Fitting a minibinder to the helices of a PAP2 family phosphatase

How does a small protein grip a surface that is mostly hydrocarbon, interrupted by glutamine, glutamate and histidine? Nonpolar side chains need a close fit, while polar ones need either a partner or access to water. This is the problem posed by our target, a phosphatase PAP2 family protein from Paeniroseomonas aquatica.

Here is the target: METPIRERGLRQNEFESQTAATSLTSSTFSGHCLQGIVAGCAVFEVWQHNNLLRSADSAACLAQFSVDIGDRRVFAGVHYPTDNVASWILAMNLIPHIFKEPEPILKFAKFAITERSHVYKELQKRATATVALTKPIAALDAALSI

And here is the starting binder, 66 residues long: MFEEMFKELKKLKSYEEQKKYVKEFADKVVEEIKKAIPDPDIFEIIKSIIYNAFDEAFAILMSPIQ

Folding the sequences together gives this model.
Amino acid sequence: METPIRERGLRQNEFESQTAATSLTSSTFSGHCLQGIVAGCAVFEVWQHNNLLRSADSAACLAQFSVDIGDRRVFAGVHYPTDNVASWILAMNLIPHIFKEPEPILKFAKFAITERSHVYKELQKRATATVALTKPIAALDAALSI
Amino acid sequence: MFEEMFKELKKLKSYEEQKKYVKEFADKVVEEIKKAIPDPDIFEIIKSIIYNAFDEAFAILMSPIQ
Repeated sequence: METPIRERGLRQNEFESQTAATSLTSSTFSGHCLQGIVAGCAVFEVWQHNNLLRSADSAACLAQFSVDIGDRRVFAGVHYPTDNVASWILAMNLIPHIFKEPEPILKFAKFAITERSHVYKELQKRATATVALTKPIAALDAALSI
Repeated sequence: MFEEMFKELKKLKSYEEQKKYVKEFADKVVEEIKKAIPDPDIFEIIKSIIYNAFDEAFAILMSPIQ
């Protein structure tokens, strides 16, 4: 169990309070998290289009970069994990407006979030034990069901 | 779209010209996003994030090797 997530973003009373507030407004998200995903997607489109993805490791490294900035803000205690959830949902909704051919970009973003984000993985572990996380995680899973 | 931006960037001779082009390209993307975000206060926040995202993407793409 990673201490920063447990101590800052995953304490029971803070999770319950945060998720209730998040369900009432659209203004609580992580700007760095959104920035990281969009930047990674832009690079991915160029690399894919120019056949610069020479190995699976290149795509995995880019995916890791794409989520690390947002994850590190949670580890540093300046954002709640649900702030990243809001940013990821927002990213999935914005990608069709940013990219001409969004389908491969949406698949890349989903891979980065679900396979490379430590915050996402920790939230999935806690989802069954924390009722306050049910709605945010369901909303995220819906946005990722591309 | 970003592929077209990357091709044009490689034609430019200076870092300053390349940075200017990236911003002009980001301006076009931001106008498209504006259609999806009716709240002007939220839009201004997302606009700033998009510019920062494009600057990061530019730095990665113009590095010597990926």

Every complex we discuss is a computed model, and every binding outcome is a prediction drawn from such models, with nothing measured.

The binder lays its third helix along the target from Phe29 to Val46. Its first helix meets target Glu45 and His49, and its second meets target Leu94 and Ile98. Each candidate carries substitutions in the binder and is compared with the baseline, the best design so far. Its substitutions carry forward only if it ranks better.

1. We begin with Ile50Lys and Phe54Val, and predicted affinity falls. Binder Ile50 rests against target Val38, which binder Phe54 also grazes. The candidate cannot be placed reliably, so its contacts are unknown, but putting a charge against valine while shrinking a nonpolar neighbor plausibly spoils the fit.

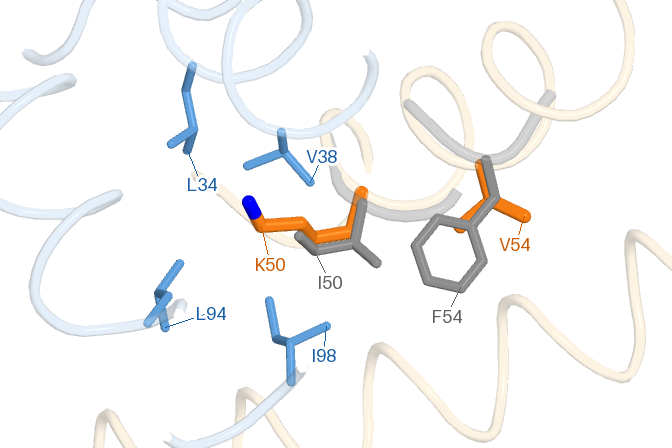
Ile50Lys and Phe54Val near target Leu34, Val38, Leu94 and Ile98, with old side chains gray, new ones orange and target residues blue. These views use one predicted model apiece and draw its polar contacts as dashes; the text counts only contacts that most of the models share.

2. Ala53His with Gln66Tyr ranks worse. Binder Ala53 nestles among target Gln35, Val38 and Ala39, while the binder's terminal Gln66 has no lasting partner. The new arrangement is uncertain, though a histidine ring may be too large for a space that suits a methyl group.

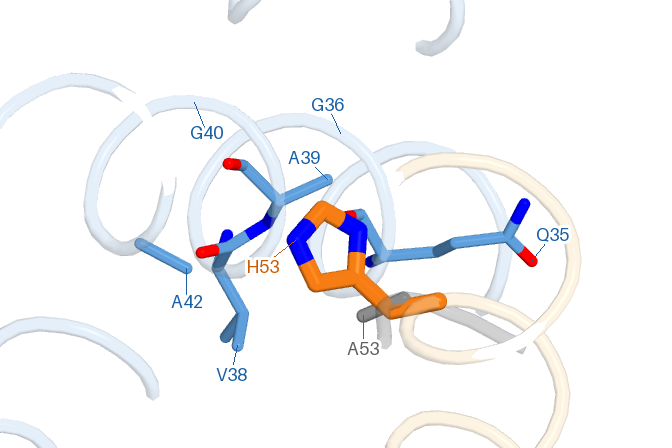
Ala53His, overlaid on the baseline pose, with target Gln35, Val38 and Ala39.

3. Phe2Asp and Ile60Leu are predicted to impair binding. Binder Phe2 lies against target Ala42, Glu45, Ile98 and Phe99, with a backbone hydrogen bond to that glutamate. Binder Ile60 meets target Val43 and Phe65. No dependable pose emerges, but aspartate seems a poor match for a greasy patch beside another acid.

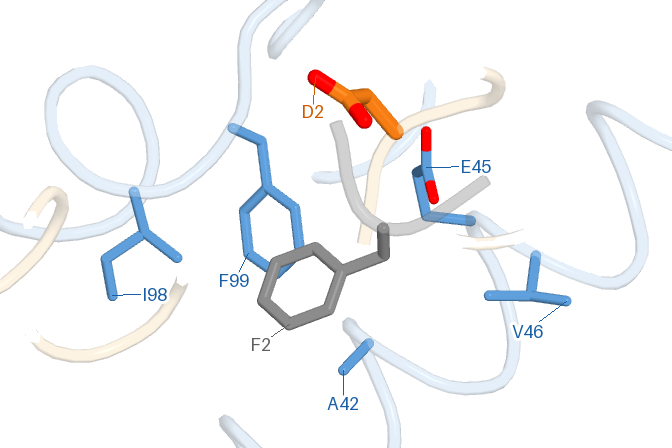
Phe2Asp with target Ala42, Glu45, Ile98 and Phe99.

4. With Leu61Phe and Gln66Asn, predicted binding is reduced. Binder Leu61, late in the third helix, touches target Val43 and Val46. A rigid ring may fit these valines less comfortably, although the modeled complex is too uncertain to show it.

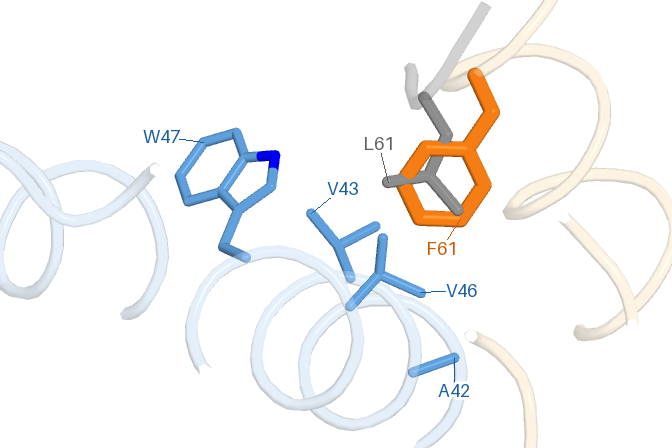
Leu61Phe beside target Ala42, Val43, Val46 and Trp47.

5. Next come Ile46Tyr and Glu56Tyr, and the candidate ranks worse. Binder Ile46 contacts target Leu90, and binder Glu56 hydrogen bonds to target Gln35. The tyrosines could crowd the helix or cost it that bond. Without a trustworthy pose, we cannot tell.

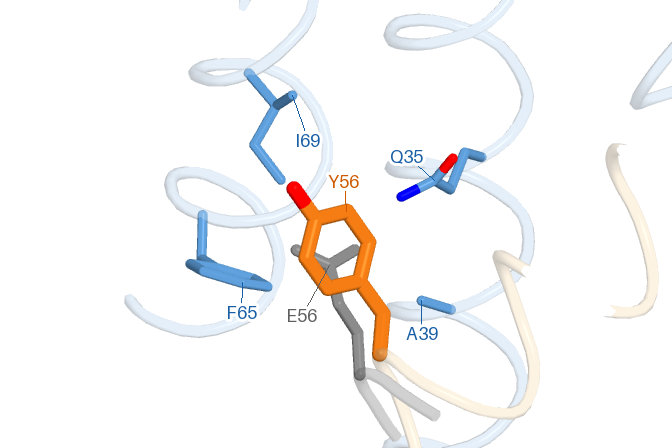
Glu56Tyr with target Gln35, Ala39, Phe65 and Ile69.

6. Pair Phe2Asp with Ile60Thr, and predicted affinity falls sharply. Again the placement is unresolved, but only position 60 distinguishes this from candidate 3. The steeper fall suggests that target Val43 and Phe65 prefer a larger hydrocarbon to small, polar threonine.

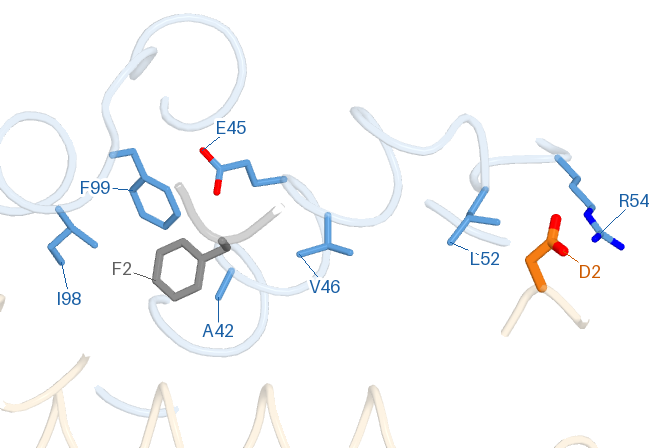
Phe2Asp, overlaid on the baseline pose, near target Ala42, Glu45, Ile98 and Phe99.

7. Met1Asn and Glu56Gln are predicted to improve binding. Binder Gln56 keeps the hydrogen bond to target Gln35, while its packing shifts to target Ala39 and Phe65. A neutral amide probably sits beside those nonpolar groups more easily than a charge does. Position 1 only skims the target before and after, though we cannot exclude a contribution. Both substitutions enter the baseline.

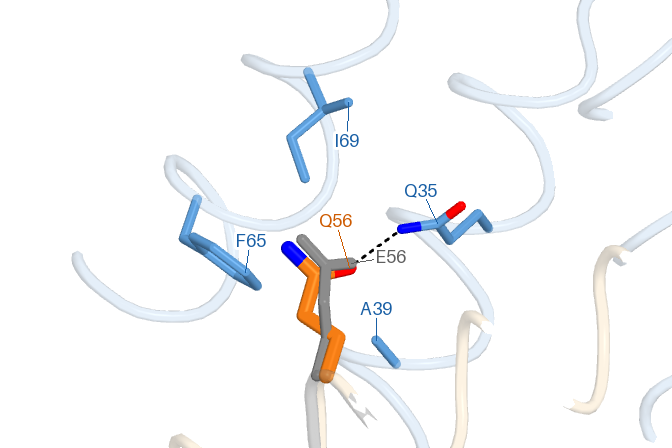
Glu56Gln among target Gln35, Ala39, Phe65 and Ile69.

8. Phe6Trp with Gln56Tyr ranks far worse. Binder Phe6 leans on target Val46, and binder Gln56 supplies the bond to target Gln35. Both side chains grow, and the complex cannot be modeled with confidence. Crowding is a reasonable guess, consistent with the earlier tyrosine at 56.

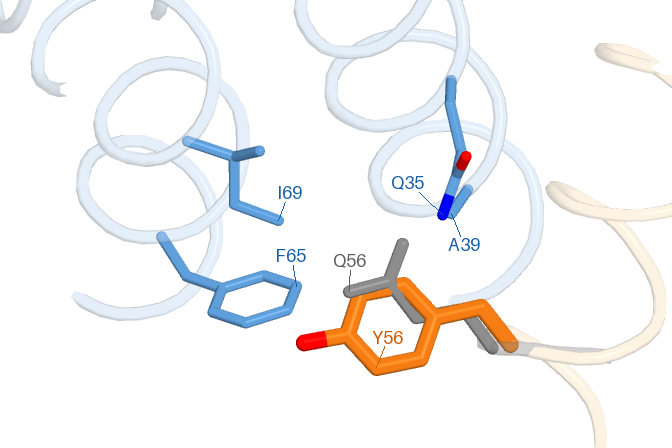
Gln56Tyr beside target Gln35, Ala39, Phe65 and Ile69.

9. Gln56Met and Ala57Ile leave predicted binding essentially unchanged. Methionine gives up the hydrogen bond but touches target Gln35, Ala39, Phe65 and Ile69. Binder Ile57 settles against target Ala39 and Ala42, which alanine only brushed, while binder Ala53 loses target Ala39. Added packing may offset the losses, and the baseline stays.

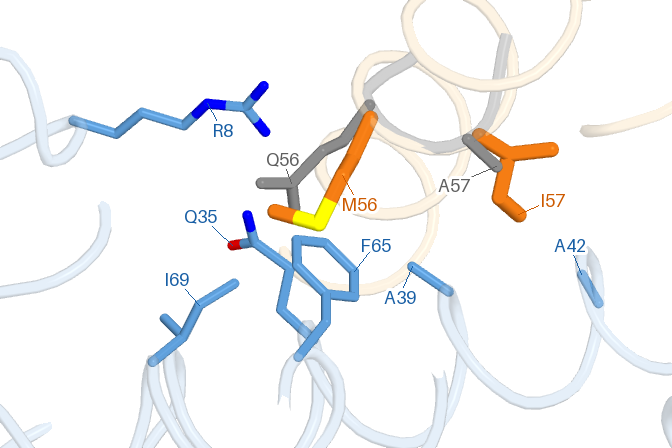
Gln56Met and Ala57Ile, with the old binder overlaid on the new pose, near target Gln35, Ala39, Ala42 and Phe65.

10. Together, Asn1His, Ala36Glu, Ile37His and Gln56Ala are predicted to be very damaging. In the baseline, binder Ala36 meets target His97 and binder Ile37 meets target Leu94. Both become polar, and alanine at 56 has no amide to offer target Gln35. Any of this could matter, and there is no reliable structure to separate the effects.

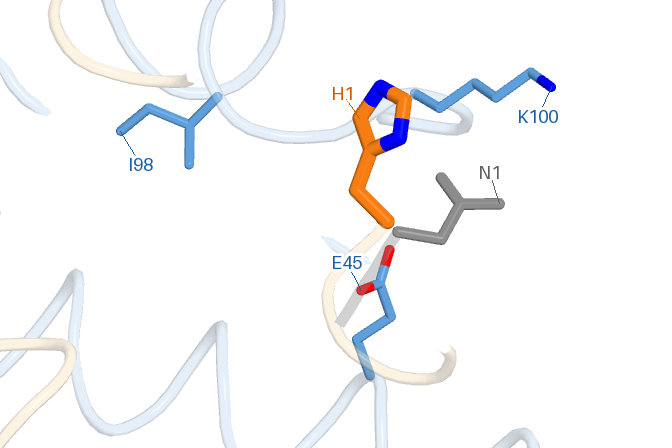
Asn1His, overlaid on the baseline pose, with target Glu45, Ile98 and Lys100.

11. With Glu3Val and Ile42Leu, predicted affinity rises. Binder Val3 keeps the contact with target His49 and adds target Glu45, perhaps because like charges no longer repel there. Binder Leu42 reaches target Phe29, where isoleucine had no stable contact. Either could be responsible, and both carry forward.

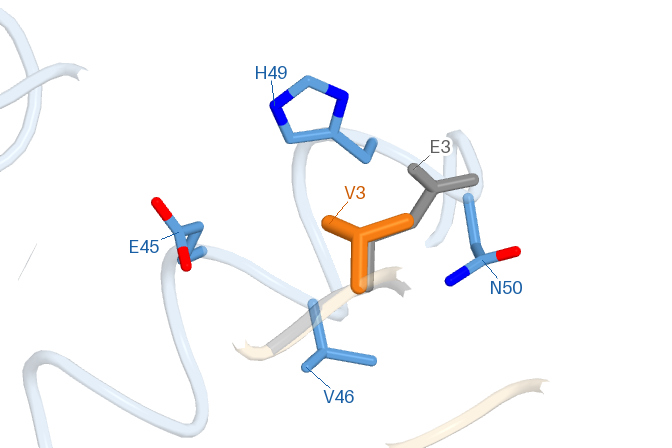
Glu3Val with target Glu45, Val46, His49 and Asn50.

12. Leu42Val and Ile49Val are predicted to be tolerated, ranking about level with the baseline. Both shorter side chains let go of target Phe29, but binder Val49 still covers target Gly31, Leu34 and Gln35. Their contacts with the ring therefore seem dispensable here. We keep the existing baseline.

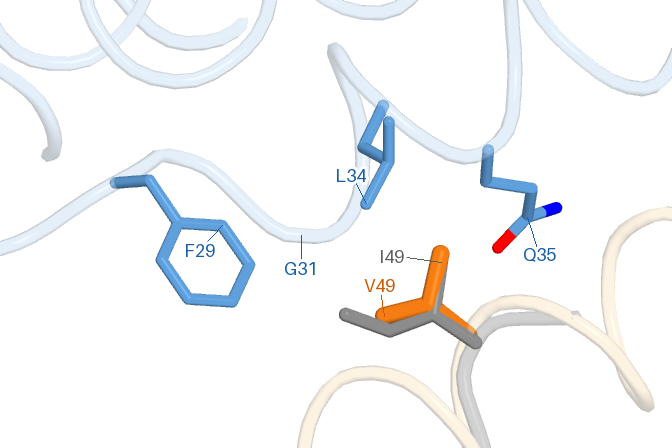
Ile49Val beside target Phe29, Gly31, Leu34 and Gln35.

13. Ile37Leu, Leu42Pro, Ile49Pro and Asn52Leu reduce predicted binding. Neither proline reaches target Phe29, and binder Pro49 also loses target Gln35, which position 52 still touches. Binder Leu37 has no steady partner, and binder Phe54 leaves target Ile98. Proline lacks the backbone hydrogen that helices use, so distortion of the third helix is a plausible cause.

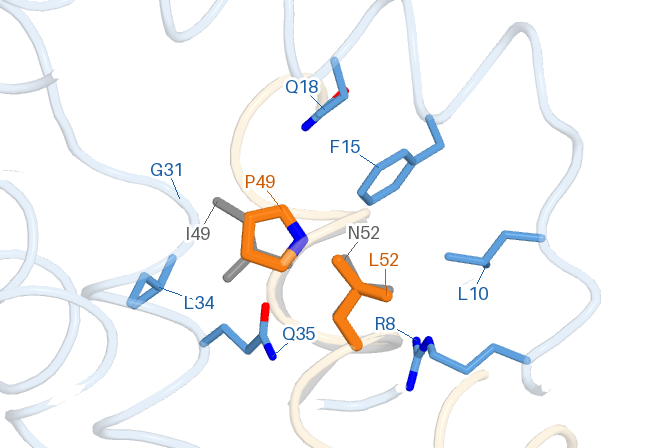
Ile49Pro and Asn52Leu, with the old binder overlaid on the new pose, near target Gly31, Leu34 and Gln35.

14. The candidate with Asn1Met, Ile49Thr, Gln56Met and Leu61Phe ranks far worse. There are gains: binder Met1 adds target Ile98 and a backbone hydrogen bond to target Glu45, binder Met56 reaches target Ile69, and binder Phe61 adds target Ala42. But binder Thr49 loses target Phe29, the hydrogen bond to target Gln35 disappears, and binder Ala53 and Phe54 release target Ala39 and Ile98, respectively. This mixed exchange does not readily explain so large a fall.

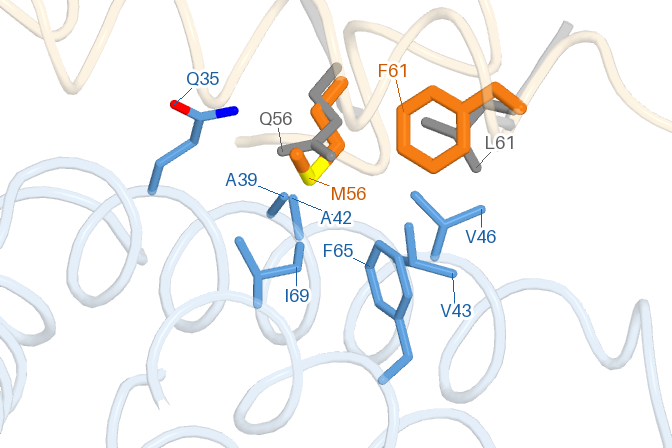
Gln56Met and Leu61Phe with target Gln35, Ala42, Val43, Val46 and Phe65.

15. Ala36Val and Ile45Gln are predicted to be advantageous. Each position keeps its partner, target His97 for 36 and target Phe29 for 45. Elsewhere, binder Ile46 gains target Leu94, and binder Phe2 trades target Phe99 for target Val46. The helices may settle differently, but the contacts give no clear cause. Both substitutions join the baseline.

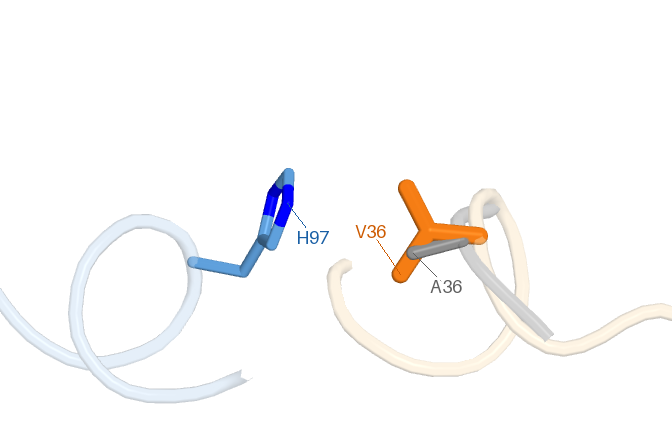
Ala36Val next to target His97.

16. After Val29Ala and Phe54Lys, predicted affinity falls steeply. Both original side chains press against target Ile98. Alanine hardly reaches it, lysine makes no persistent contact, and binder Phe2 loses target Val46. The likely cost is thinner nonpolar cover around target Ile98, possibly compounded by a poorly accommodated charge.

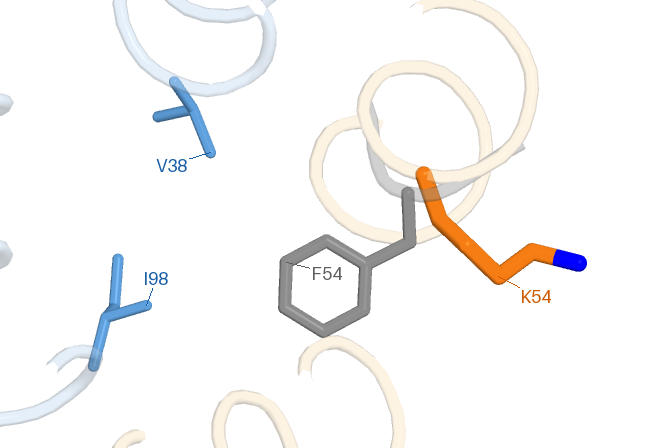
Phe54Lys with target Val38 and Ile98.

17. Now take Phe6Tyr, Ile33Leu, Pro40Asp and Ala57Ile: predicted binding is improved. Binder Tyr6 stays on target Val46, binder Leu33 keeps target Ile98 but leaves target Leu94, and position 40 remains off the interface. Binder Ile57 fills in against target Ala39 and Ala42. Around them, binder Ile37 picks up target Leu94, binder Phe2 exchanges target Val46 for target Ile98 and Phe99, and binder Asn52 and Ala53 lose target Gln35 and Ala39, respectively. The benefit may come from this broad repacking, and all four substitutions carry forward.

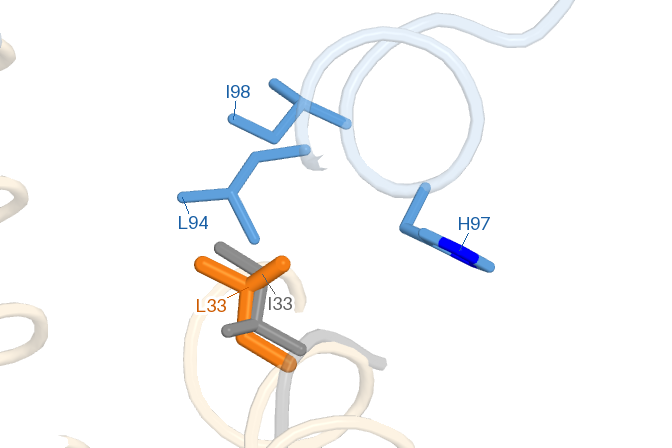
Ile33Leu near target Leu94, His97 and Ile98.

18. Asp41Glu with Ile49Lys is predicted to impair binding severely. Binder Asp41 has no regular partner, whereas binder Ile49 sits among target Phe29, Gly31, Leu34 and Gln35. We have no credible pose for the candidate, but a long, charged side chain in that largely nonpolar site is the likelier cause.

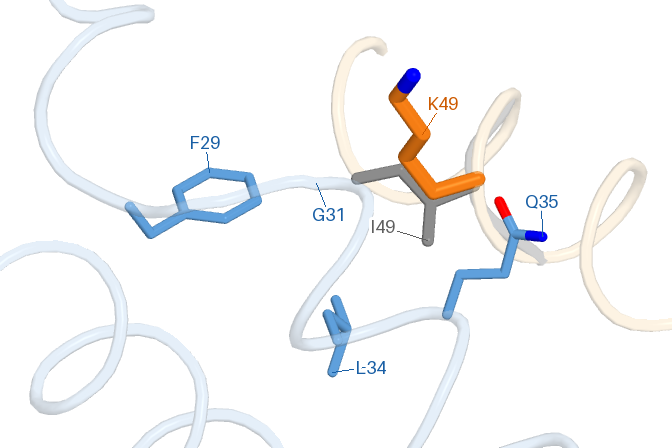
Ile49Lys, overlaid on the baseline pose, with target Phe29, Gly31, Leu34 and Gln35.

19. With Phe2Leu and Gln66Ser, predicted binding is greatly reduced. Leucine keeps target Ala42 and Phe99 but loses target Ile98 and the backbone hydrogen bond to target Glu45. Serine drops a faint contact with target Trp47. Binder Ile50 also leaves target Val38, although binder Tyr6 gains target Asn50 and binder Asn52 regains target Gln35. The aromatic ring may seat the first helix in a way leucine cannot.

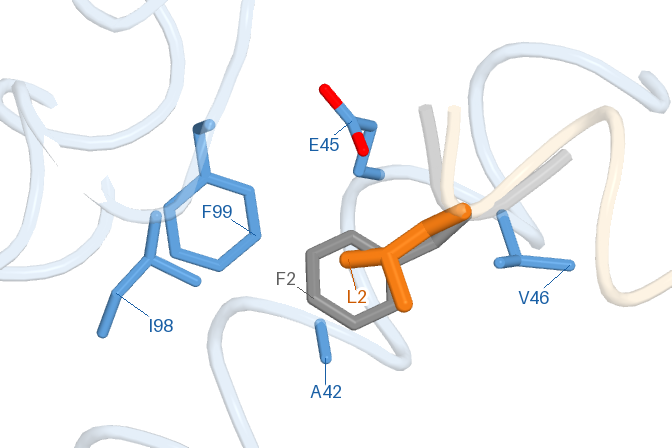
Phe2Leu among target Ala42, Glu45, Ile98 and Phe99.

The best design overall is candidate 17, which ranks far better than the start. It carries Met1Asn, Glu3Val, Phe6Tyr, Ile33Leu, Ala36Val, Pro40Asp, Ile42Leu, Ile45Gln, Glu56Gln and Ala57Ile.

Here is its sequence: NFVEMYKELKKLKSYEEQKKYVKEFADKVVEELKKVIPDDDLFEQIKSIIYNAFDQIFAILMSPIQ

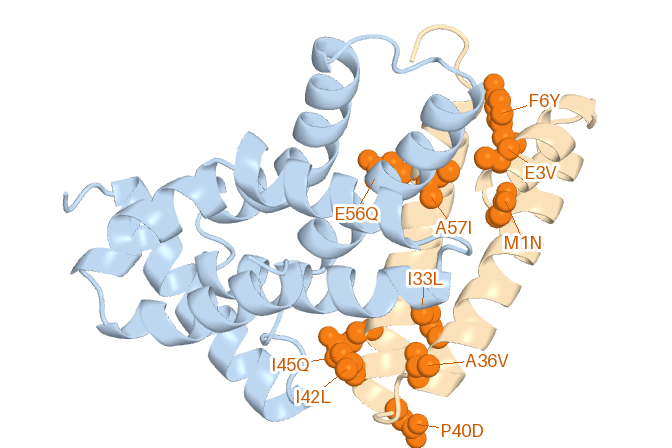
The whole final complex, with the target pale blue, the binder pale orange and side chains that differ from the start as orange spheres.

So what does this target want? Because substitutions come in groups, the preferences at single positions are inferences. The predictions favor a largely nonpolar face on the binder's third helix: Ile46 against target Leu90 and Leu94, isoleucine or valine at 49 against target Gly31 and Leu34, Ile50 against target Val38, and Ile60 and Leu61 around target Val43. They favor a small residue at 53, leave room for isoleucine at 57, and support a neutral glutamine at 56 that bonds to target Gln35.

On the other helices, they favor phenylalanine at 2 beside target Ile98 and Phe99, valine at 3 beside target Glu45, and hydrocarbon at 29 and 33 over target Ile98. They weigh against charges at binder positions 2, 49, 50 and 54, bulky rings at 53, 56 and 61, and prolines at 42 and 49 in the helix that carries most of the interface.